# Side-chain recognition between a minibinder and a putative endonuclease

The target is a putative endonuclease from Bacteroidota.

Target sequence: MSSYNFYTYILTNKSKRVLYTGITNNLERRLYEHYTGADQPNSFTHKYQCYYLIWFERYQHVQQAIDREKEIKGWLRKKKVGLIGETNPDWRFLNEDIVEWPPSK

Its site combines basic side chains, including Arg17, Arg77 and Lys80, with nonpolar and aromatic surface from Val18, Leu19, Phe44 and Tyr48. The binder is a helical miniprotein of 93 residues.

Starting binder sequence: QKSRKERQLDKLSNVLEKNDEVQDDIQAPFSQFVDDVLDGKVNSSSIGKDTDNMSVTELLKLFMEYLKENAPKAAKKFSKIYNKIKKEAKKLD

The predicted pose of the binder on its target:
Amino acid sequence: MSSYNFYTYILTNKSKRVLYTGITNNLERRLYEHYTGADQPNSFTHKYQCYYLIWFERYQHVQQAIDREKEIKGWLRKKKVGLIGETNPDWRFLNEDIVEWPPSK
Amino acid sequence: QKSRKERQLDKLSNVLEKNDEVQDDIQAPFSQFVDDVLDGKVNSSSIGKDTDNMSVTELLKLFMEYLKENAPKAAKKFSKIYNKIKKEAKKLD
Repeated sequence: MSSYNFYTYILTNKSKRVLYTGITNNLERRLYEHYTGADQPNSFTHKYQCYYLIWFERYQHVQQAIDREKEIKGWLRKKKVGLIGETNPDWRFLNEDIVEWPPSK
Repeated sequence: QKSRKERQLDKLSNVLEKNDEVQDDIQAPFSQFVDDVLDGKVNSSSIGKDTDNMSVTELLKLFMEYLKENAPKAAKKFSKIYNKIKKEAKKLD
């Protein structure tokens, strides 16, 4: 039985200029990894402090999350902005809804 | 209240954001550039002015130099559209 929780998500930095699209089966762990850089210290998200969650969508099947991630990655910024605005028009950082933020070390 | 430097950086940010060819691989180092300029961490001697006194076009030139030093792949990509961006930035000077 595979996990039933697959997520496609969008992160931003503090100034809200940068957008990063990812997938995971564990959103809490993934947010921690982006923040600390412990898994990939040279990652885009760690290098540019792009670890504030502003949008996510849950899928039951991993292929749905993969397909959505590929779709969103192909969009121009303005289309990603439109998607975020549908559910999070204030661009509130959602991290505190998912995990204790900032993470303790 | 925003300082003059902040207002000029906002103007440059708007020029970049309106251009569909400026994607996140340029926006990310630009965001870092803005933070570094505001923190006094960017060497402006190549322009010959304090960043507080730079026009939008001068800040754009400084950003290209910043890219060459800090994100060379981004610099190569940005150089292909630089003159188009510069034309828009000059309208704000």

Most initial contacts come from the binder's second helix. All structures and effects on binding described here are inferred by computation, not observed in experiments. Each design makes one swap in the template, meaning the best binder so far, and is compared with it.

## 1. Q32Y

Binder Gln32, in the second helix, rests against target Tyr48. Swapping it for tyrosine is predicted to destabilize the complex. No reliable bound arrangement emerges, so poor accommodation of the ring is only a conjecture.

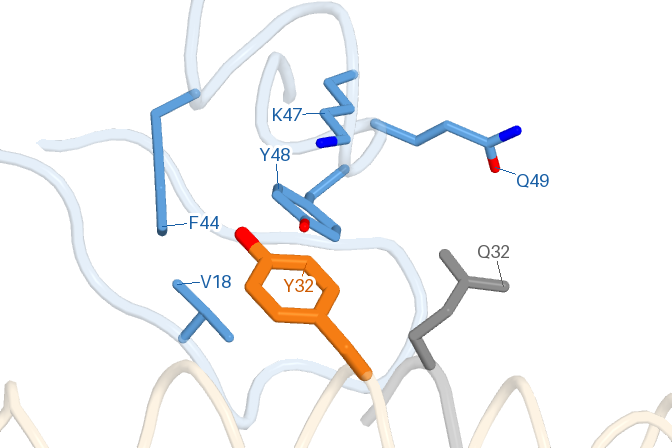
Q32Y, with the old side chain in gray, the new one in orange, and target residues including Phe44, Lys47 and Tyr48 in blue. These views use one predicted model apiece and draw its polar contacts as dashes; the text goes by what most predictions agree on, which may be fewer bonds.

## 2. N70H

In the binder's third helix, Asn70 only grazes target Lys47. Histidine here leaves predicted stability essentially unchanged. Its contact is just as marginal, which suggests a peripheral position, and the starting sequence remains the template.

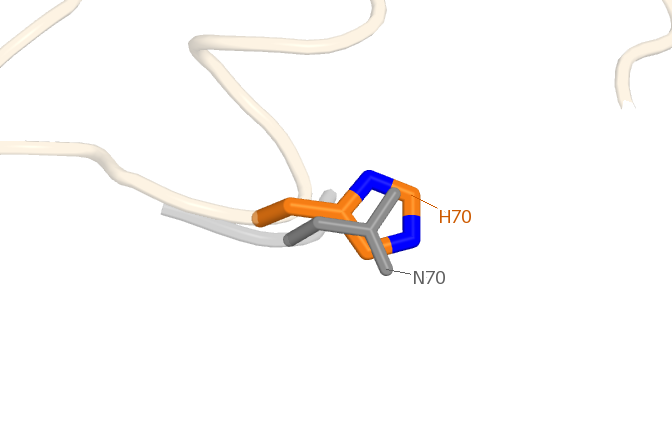
N70H, with no target residue near enough to draw.

## 3. Q27M

Gln27, in the binder's second helix, makes faint contact with target Arg17 and Val18. The swap to methionine is predicted to stabilize the complex, and this design becomes the template. Met27 lies against Arg17, where its flexible, nonpolar chain probably suits the hydrocarbon portion of the arginine.

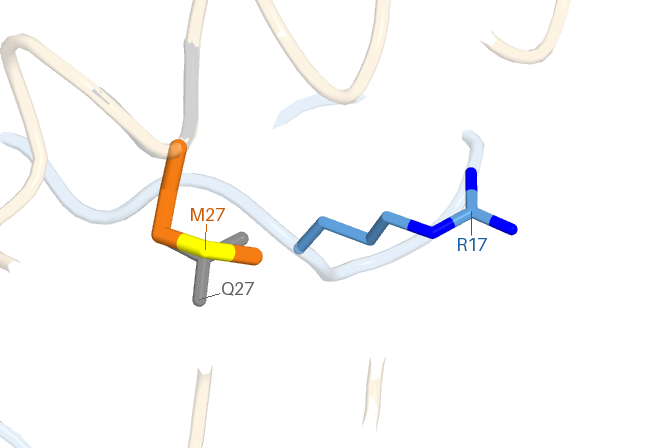
Q27M beside target Arg17.

## 4. E17W

Tryptophan replaces Glu17 of the binder's first helix, which only brushes target Arg17 and Arg77. This swap is predicted to stabilize the complex and is carried forward.

Trp17 settles against target Arg17, Arg77 and Trp91 and makes a backbone hydrogen bond to Arg77. Binder Val22 also gains a backbone hydrogen bond to Arg77, while binder Asp24 loses its salt bridge to target Lys80. An indole ring pairs well with both cationic and aromatic groups, and the added contact plausibly outweighs the lost ion pair.

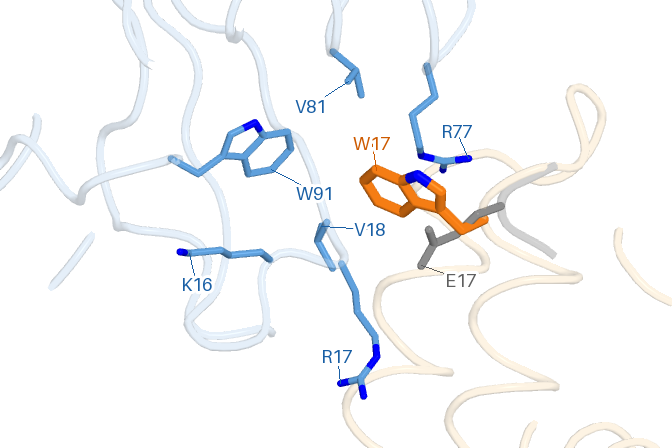
E17W among target residues including Arg17, Arg77, Val81 and Trp91.

## 5. Q32S

This design shortens binder Gln32, the neighbor of target Tyr48, to serine. The change is predicted to destabilize the complex. Ser32 scarcely reaches the ring, so lost packing is a likely cause.

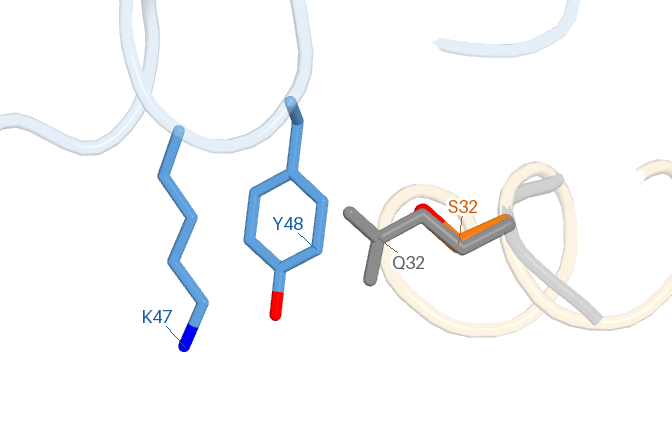
Q32S near target Lys47 and Tyr48.

## 6. Q32D

Binder Gln32, still against target Tyr48 in the template, now becomes aspartate. Strong destabilization of the complex is predicted. Asp32 keeps the Tyr48 contact, but binder Ser13 loses its hydrogen bond to target Arg17. The local contacts do not explain so large an effect, although stripping water from a carboxylate beside the ring may contribute.

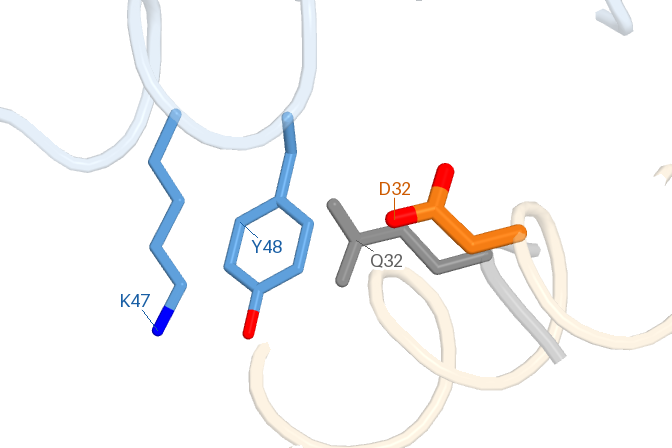
Q32D with target Lys47 and Tyr48.

## 7. S13N

Ser13, in the binder's first helix, hydrogen-bonds to target Arg17. Asparagine in its place is predicted to stabilize the complex greatly, and it joins Met27 and Trp17 in the template. The new residue keeps the hydrogen bond and also lies against the arginine. Its longer side chain probably allows closer contact while still offering an oxygen to the guanidinium group.

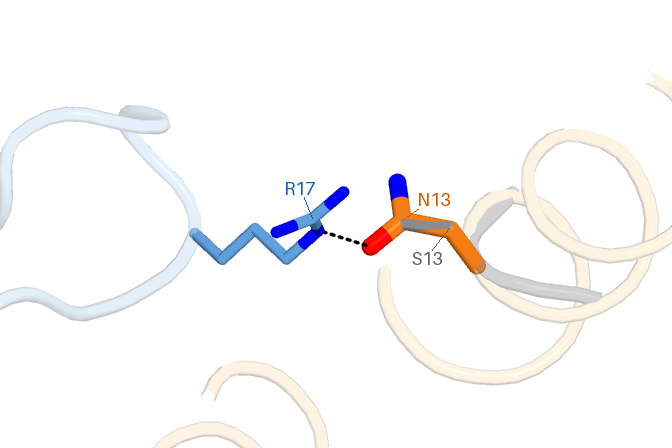
S13N beside target Arg17.

## 8. N19E

Binder Asn19, a loop residue at the fringe of target Arg77, is swapped for glutamate. Predicted stability stays about level, and the swap is not kept. Glu19 hardly engages the arginine either, suggesting that an opposite charge adds little unless it is placed to pair.

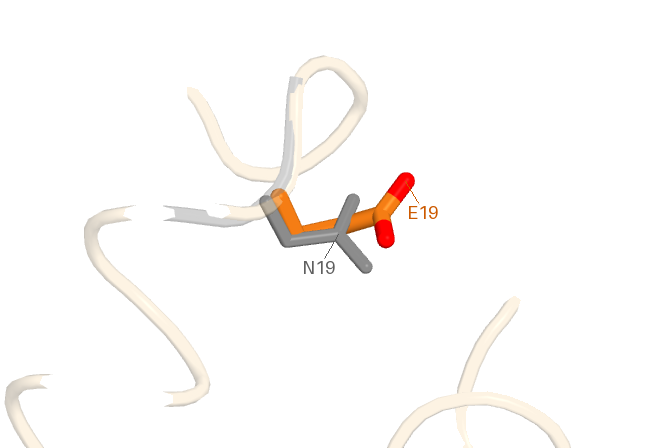
N19E, with no target residue within drawing range.

## 9. M27F

Phenylalanine takes the place of binder Met27, which leans on target Arg17. The swap is predicted to destabilize the complex severely. Phe27 contacts target Arg77 instead. Binder Trp17 loses its packing with Arg17, and the backbone hydrogen bonds from binder Trp17 and Val22 to Arg77 disappear. The rigid ring seems to disturb an arrangement that flexible methionine can accommodate.

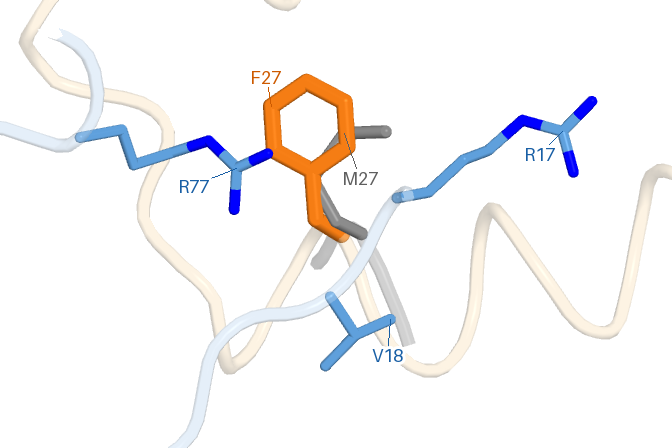
M27F with target Arg17, Val18 and Arg77.

## 10. V22W

Val22 sits in a binder loop and makes a backbone hydrogen bond to target Arg77. With tryptophan here, the complex is predicted to be strongly destabilized. Trp22 finds no lasting contact with the target, and binder Trp17 also loses its backbone bond to Arg77. The bulky side chain may reshape the loop, which would explain how a side-chain swap breaks main-chain interactions.

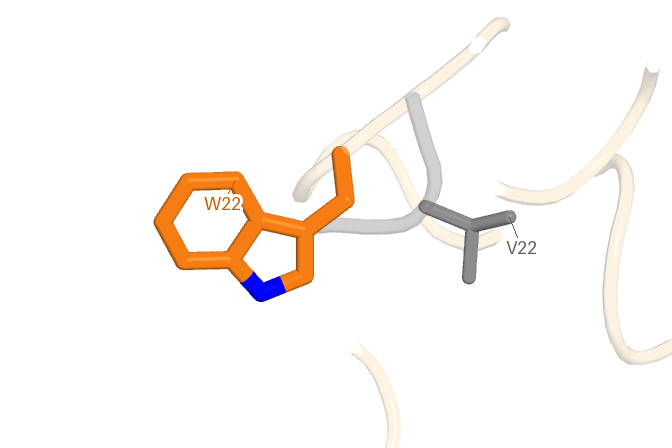
V22W, with no target residue close enough to show.

## 11. A28T

Ala28, in the binder's second helix, nestles among target Val18, Phe44 and Tyr48. Threonine is predicted to destabilize the complex substantially. It retains the aromatic contacts but loses Val18. Binder Pro29 also parts from Tyr48, and binder Ser31 loses its hydrogen bond to target Arg17. A branched, partly polar side chain probably fits this snug patch poorly and shifts the helix.

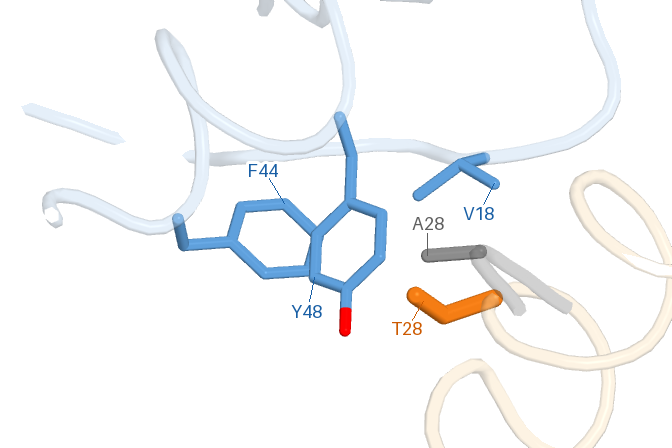
A28T facing target Val18, Phe44 and Tyr48.

## 12. D24Q

Asp24, in the binder's second helix, touches target Val18 and Leu19, hydrogen-bonds to the Leu19 backbone and forms a salt bridge with target Arg77. Replacing it with glutamine is predicted to destabilize the complex. Gln24 preserves the Leu19 interactions but lacks the salt bridge and the Val18 contact, and binder Met27 leaves target Arg17. The missing negative charge is a plausible cause.

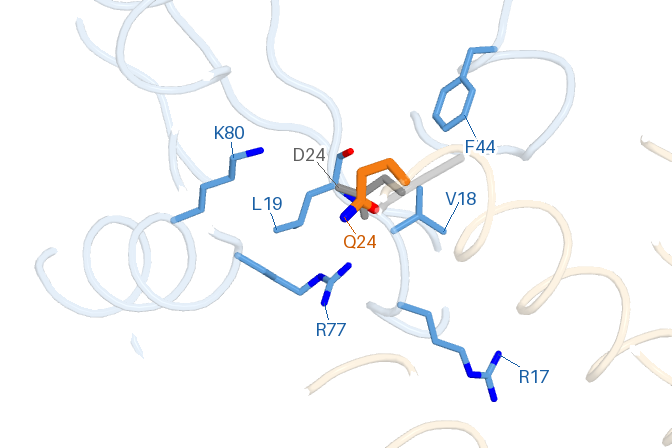
D24Q among target residues including Val18, Leu19, Arg77 and Lys80.

## 13. W17D

Aspartate replaces binder Trp17, which spans target Arg17, Arg77 and Trp91. This swap is predicted to destabilize the complex. Asp17 forms a salt bridge with Arg77, and binder Asp24 and Met27 gain packing against that arginine. However, Met27 loses target Arg17, and binder Val22 loses its backbone bond. An ion pair apparently cannot replace the broad surface of the indole.

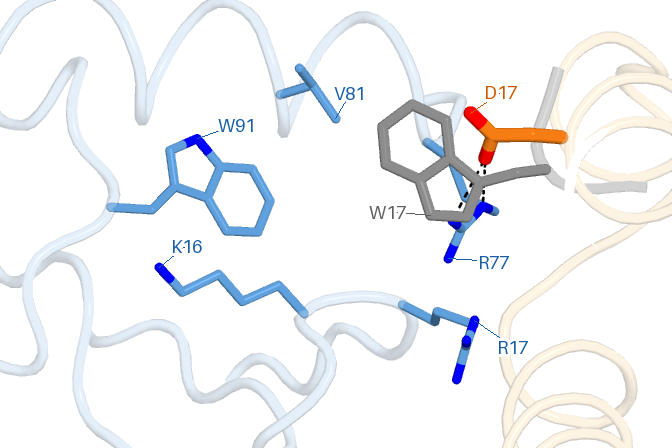
W17D near target residues including Arg17, Arg77 and Trp91.

## 14. S31Y

Ser31, in the binder's second helix, hydrogen-bonds to the target's Asn13, Ser15 and Arg17 and also rests against that arginine. For the swap to tyrosine, the prediction is a sharply destabilized complex. The binder cannot be placed with confidence, so its new contacts are unknown. Tyrosine presumably carries its hydroxyl too far out to serve the same network.

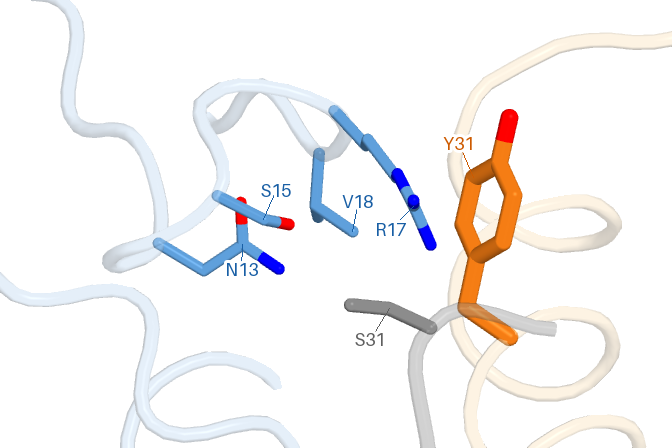
S31Y with target Asn13, Ser15, Arg17 and Val18.

## 15. D24E

Binder Asp24, the partner of target Val18, Leu19 and Arg77, is lengthened to glutamate. The complex is predicted to be about as stable as before, and the template keeps aspartate. Glu24 maintains the Leu19 interactions and the Arg77 salt bridge. As with glutamine, the Val18 contact goes and binder Met27 leaves target Arg17, so charge is the likely difference between the two swaps.

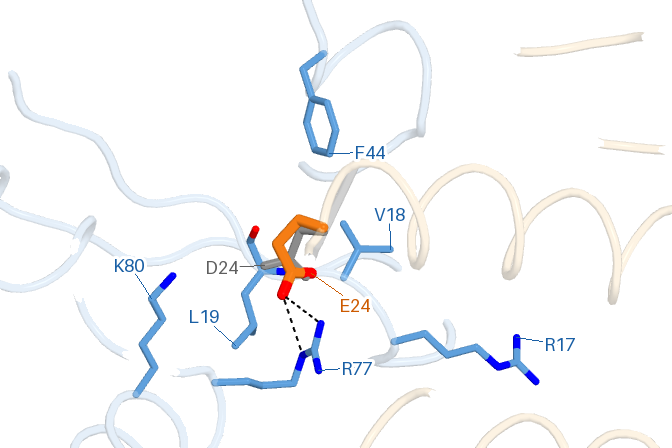
D24E among target residues including Val18, Leu19, Arg77 and Lys80.

## 16. N13I

Binder Asn13, which lies against target Arg17 and hydrogen-bonds to it, becomes isoleucine. This is predicted to destabilize the complex greatly. Ile13 only skims the arginine, and binder Met27 and Phe30 lose their packing against it, although binder Asp35 gains a salt bridge to it. The hydrogen bond that serine and asparagine both supply may help position Arg17 for its other partners.

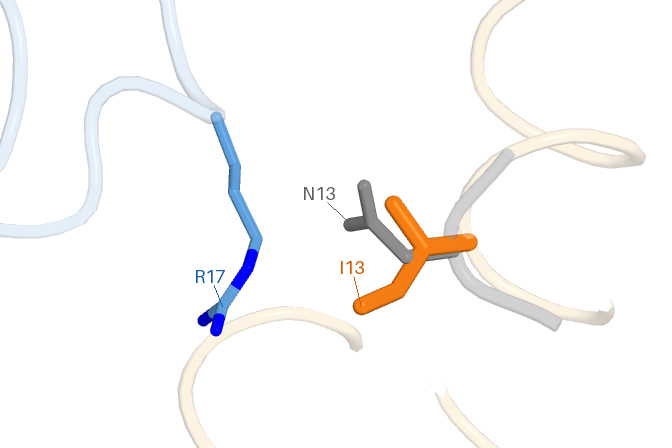
N13I beside target Arg17.

## 17. D52N

Asp52 lies in a binder loop with no persistent target contact. Swapping it for asparagine is predicted to be roughly neutral, and the template stands. Asn52 is equally unengaged, which probably explains why the charge matters little.

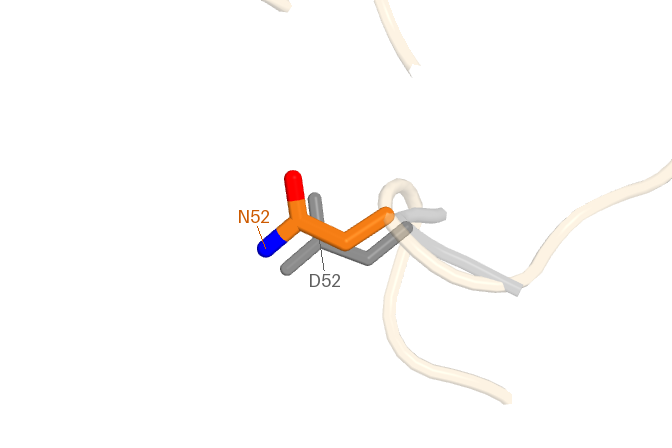
D52N, with no target residue near enough to include.

## What the target asks of a binder

The best design carries Q27M, E17W and S13N, which together are predicted to stabilize the complex greatly relative to the start. Its interface is modelled with confidence.

Final binder sequence: QKSRKERQLDKLNNVLWKNDEVQDDIMAPFSQFVDDVLDGKVNSSSIGKDTDNMSVTELLKLFMEYLKENAPKAAKKFSKIYNKIKKEAKKLD

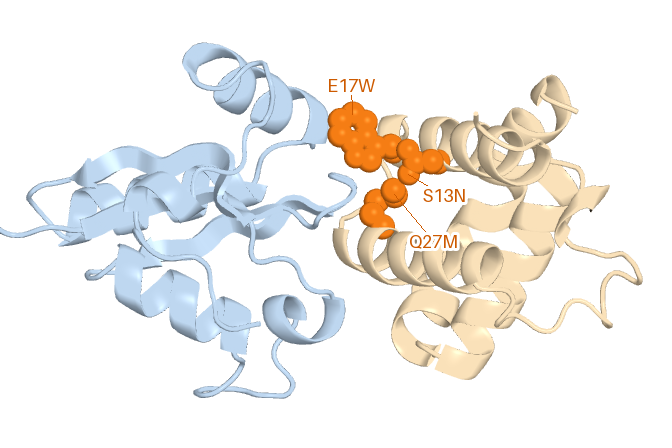
The whole final complex, with the target in pale blue, the binder in pale orange and the side chains changed by S13N, E17W and Q27M as orange spheres.

The predictions favor a binder that surrounds target Arg17 and Arg77 with packing surface and well-placed polar groups. On the binder, this means a hydrogen-bonding amide at position 13, a broad aromatic ring at 17, a flexible nonpolar chain at 27 and a carboxylate of either length at 24. Valine at 22 supports the backbone link to Arg77. Further along the second helix, small Ala28 and neutral Gln32 suit the target's surface around Tyr48, while compact Ser31 suits its polar loop.

The predictions disfavor extra bulk at binder positions 22, 28 and 31, phenylalanine at 27, and tyrosine, serine or aspartate at 32. They also disfavor giving up the hydrogen bond at 13 or the charge at 24. Although the site is basic, adding acidic residues brings no predicted gain at 17, 19 or 32, so negative charge appears useful only where it can pair without displacing a better contact.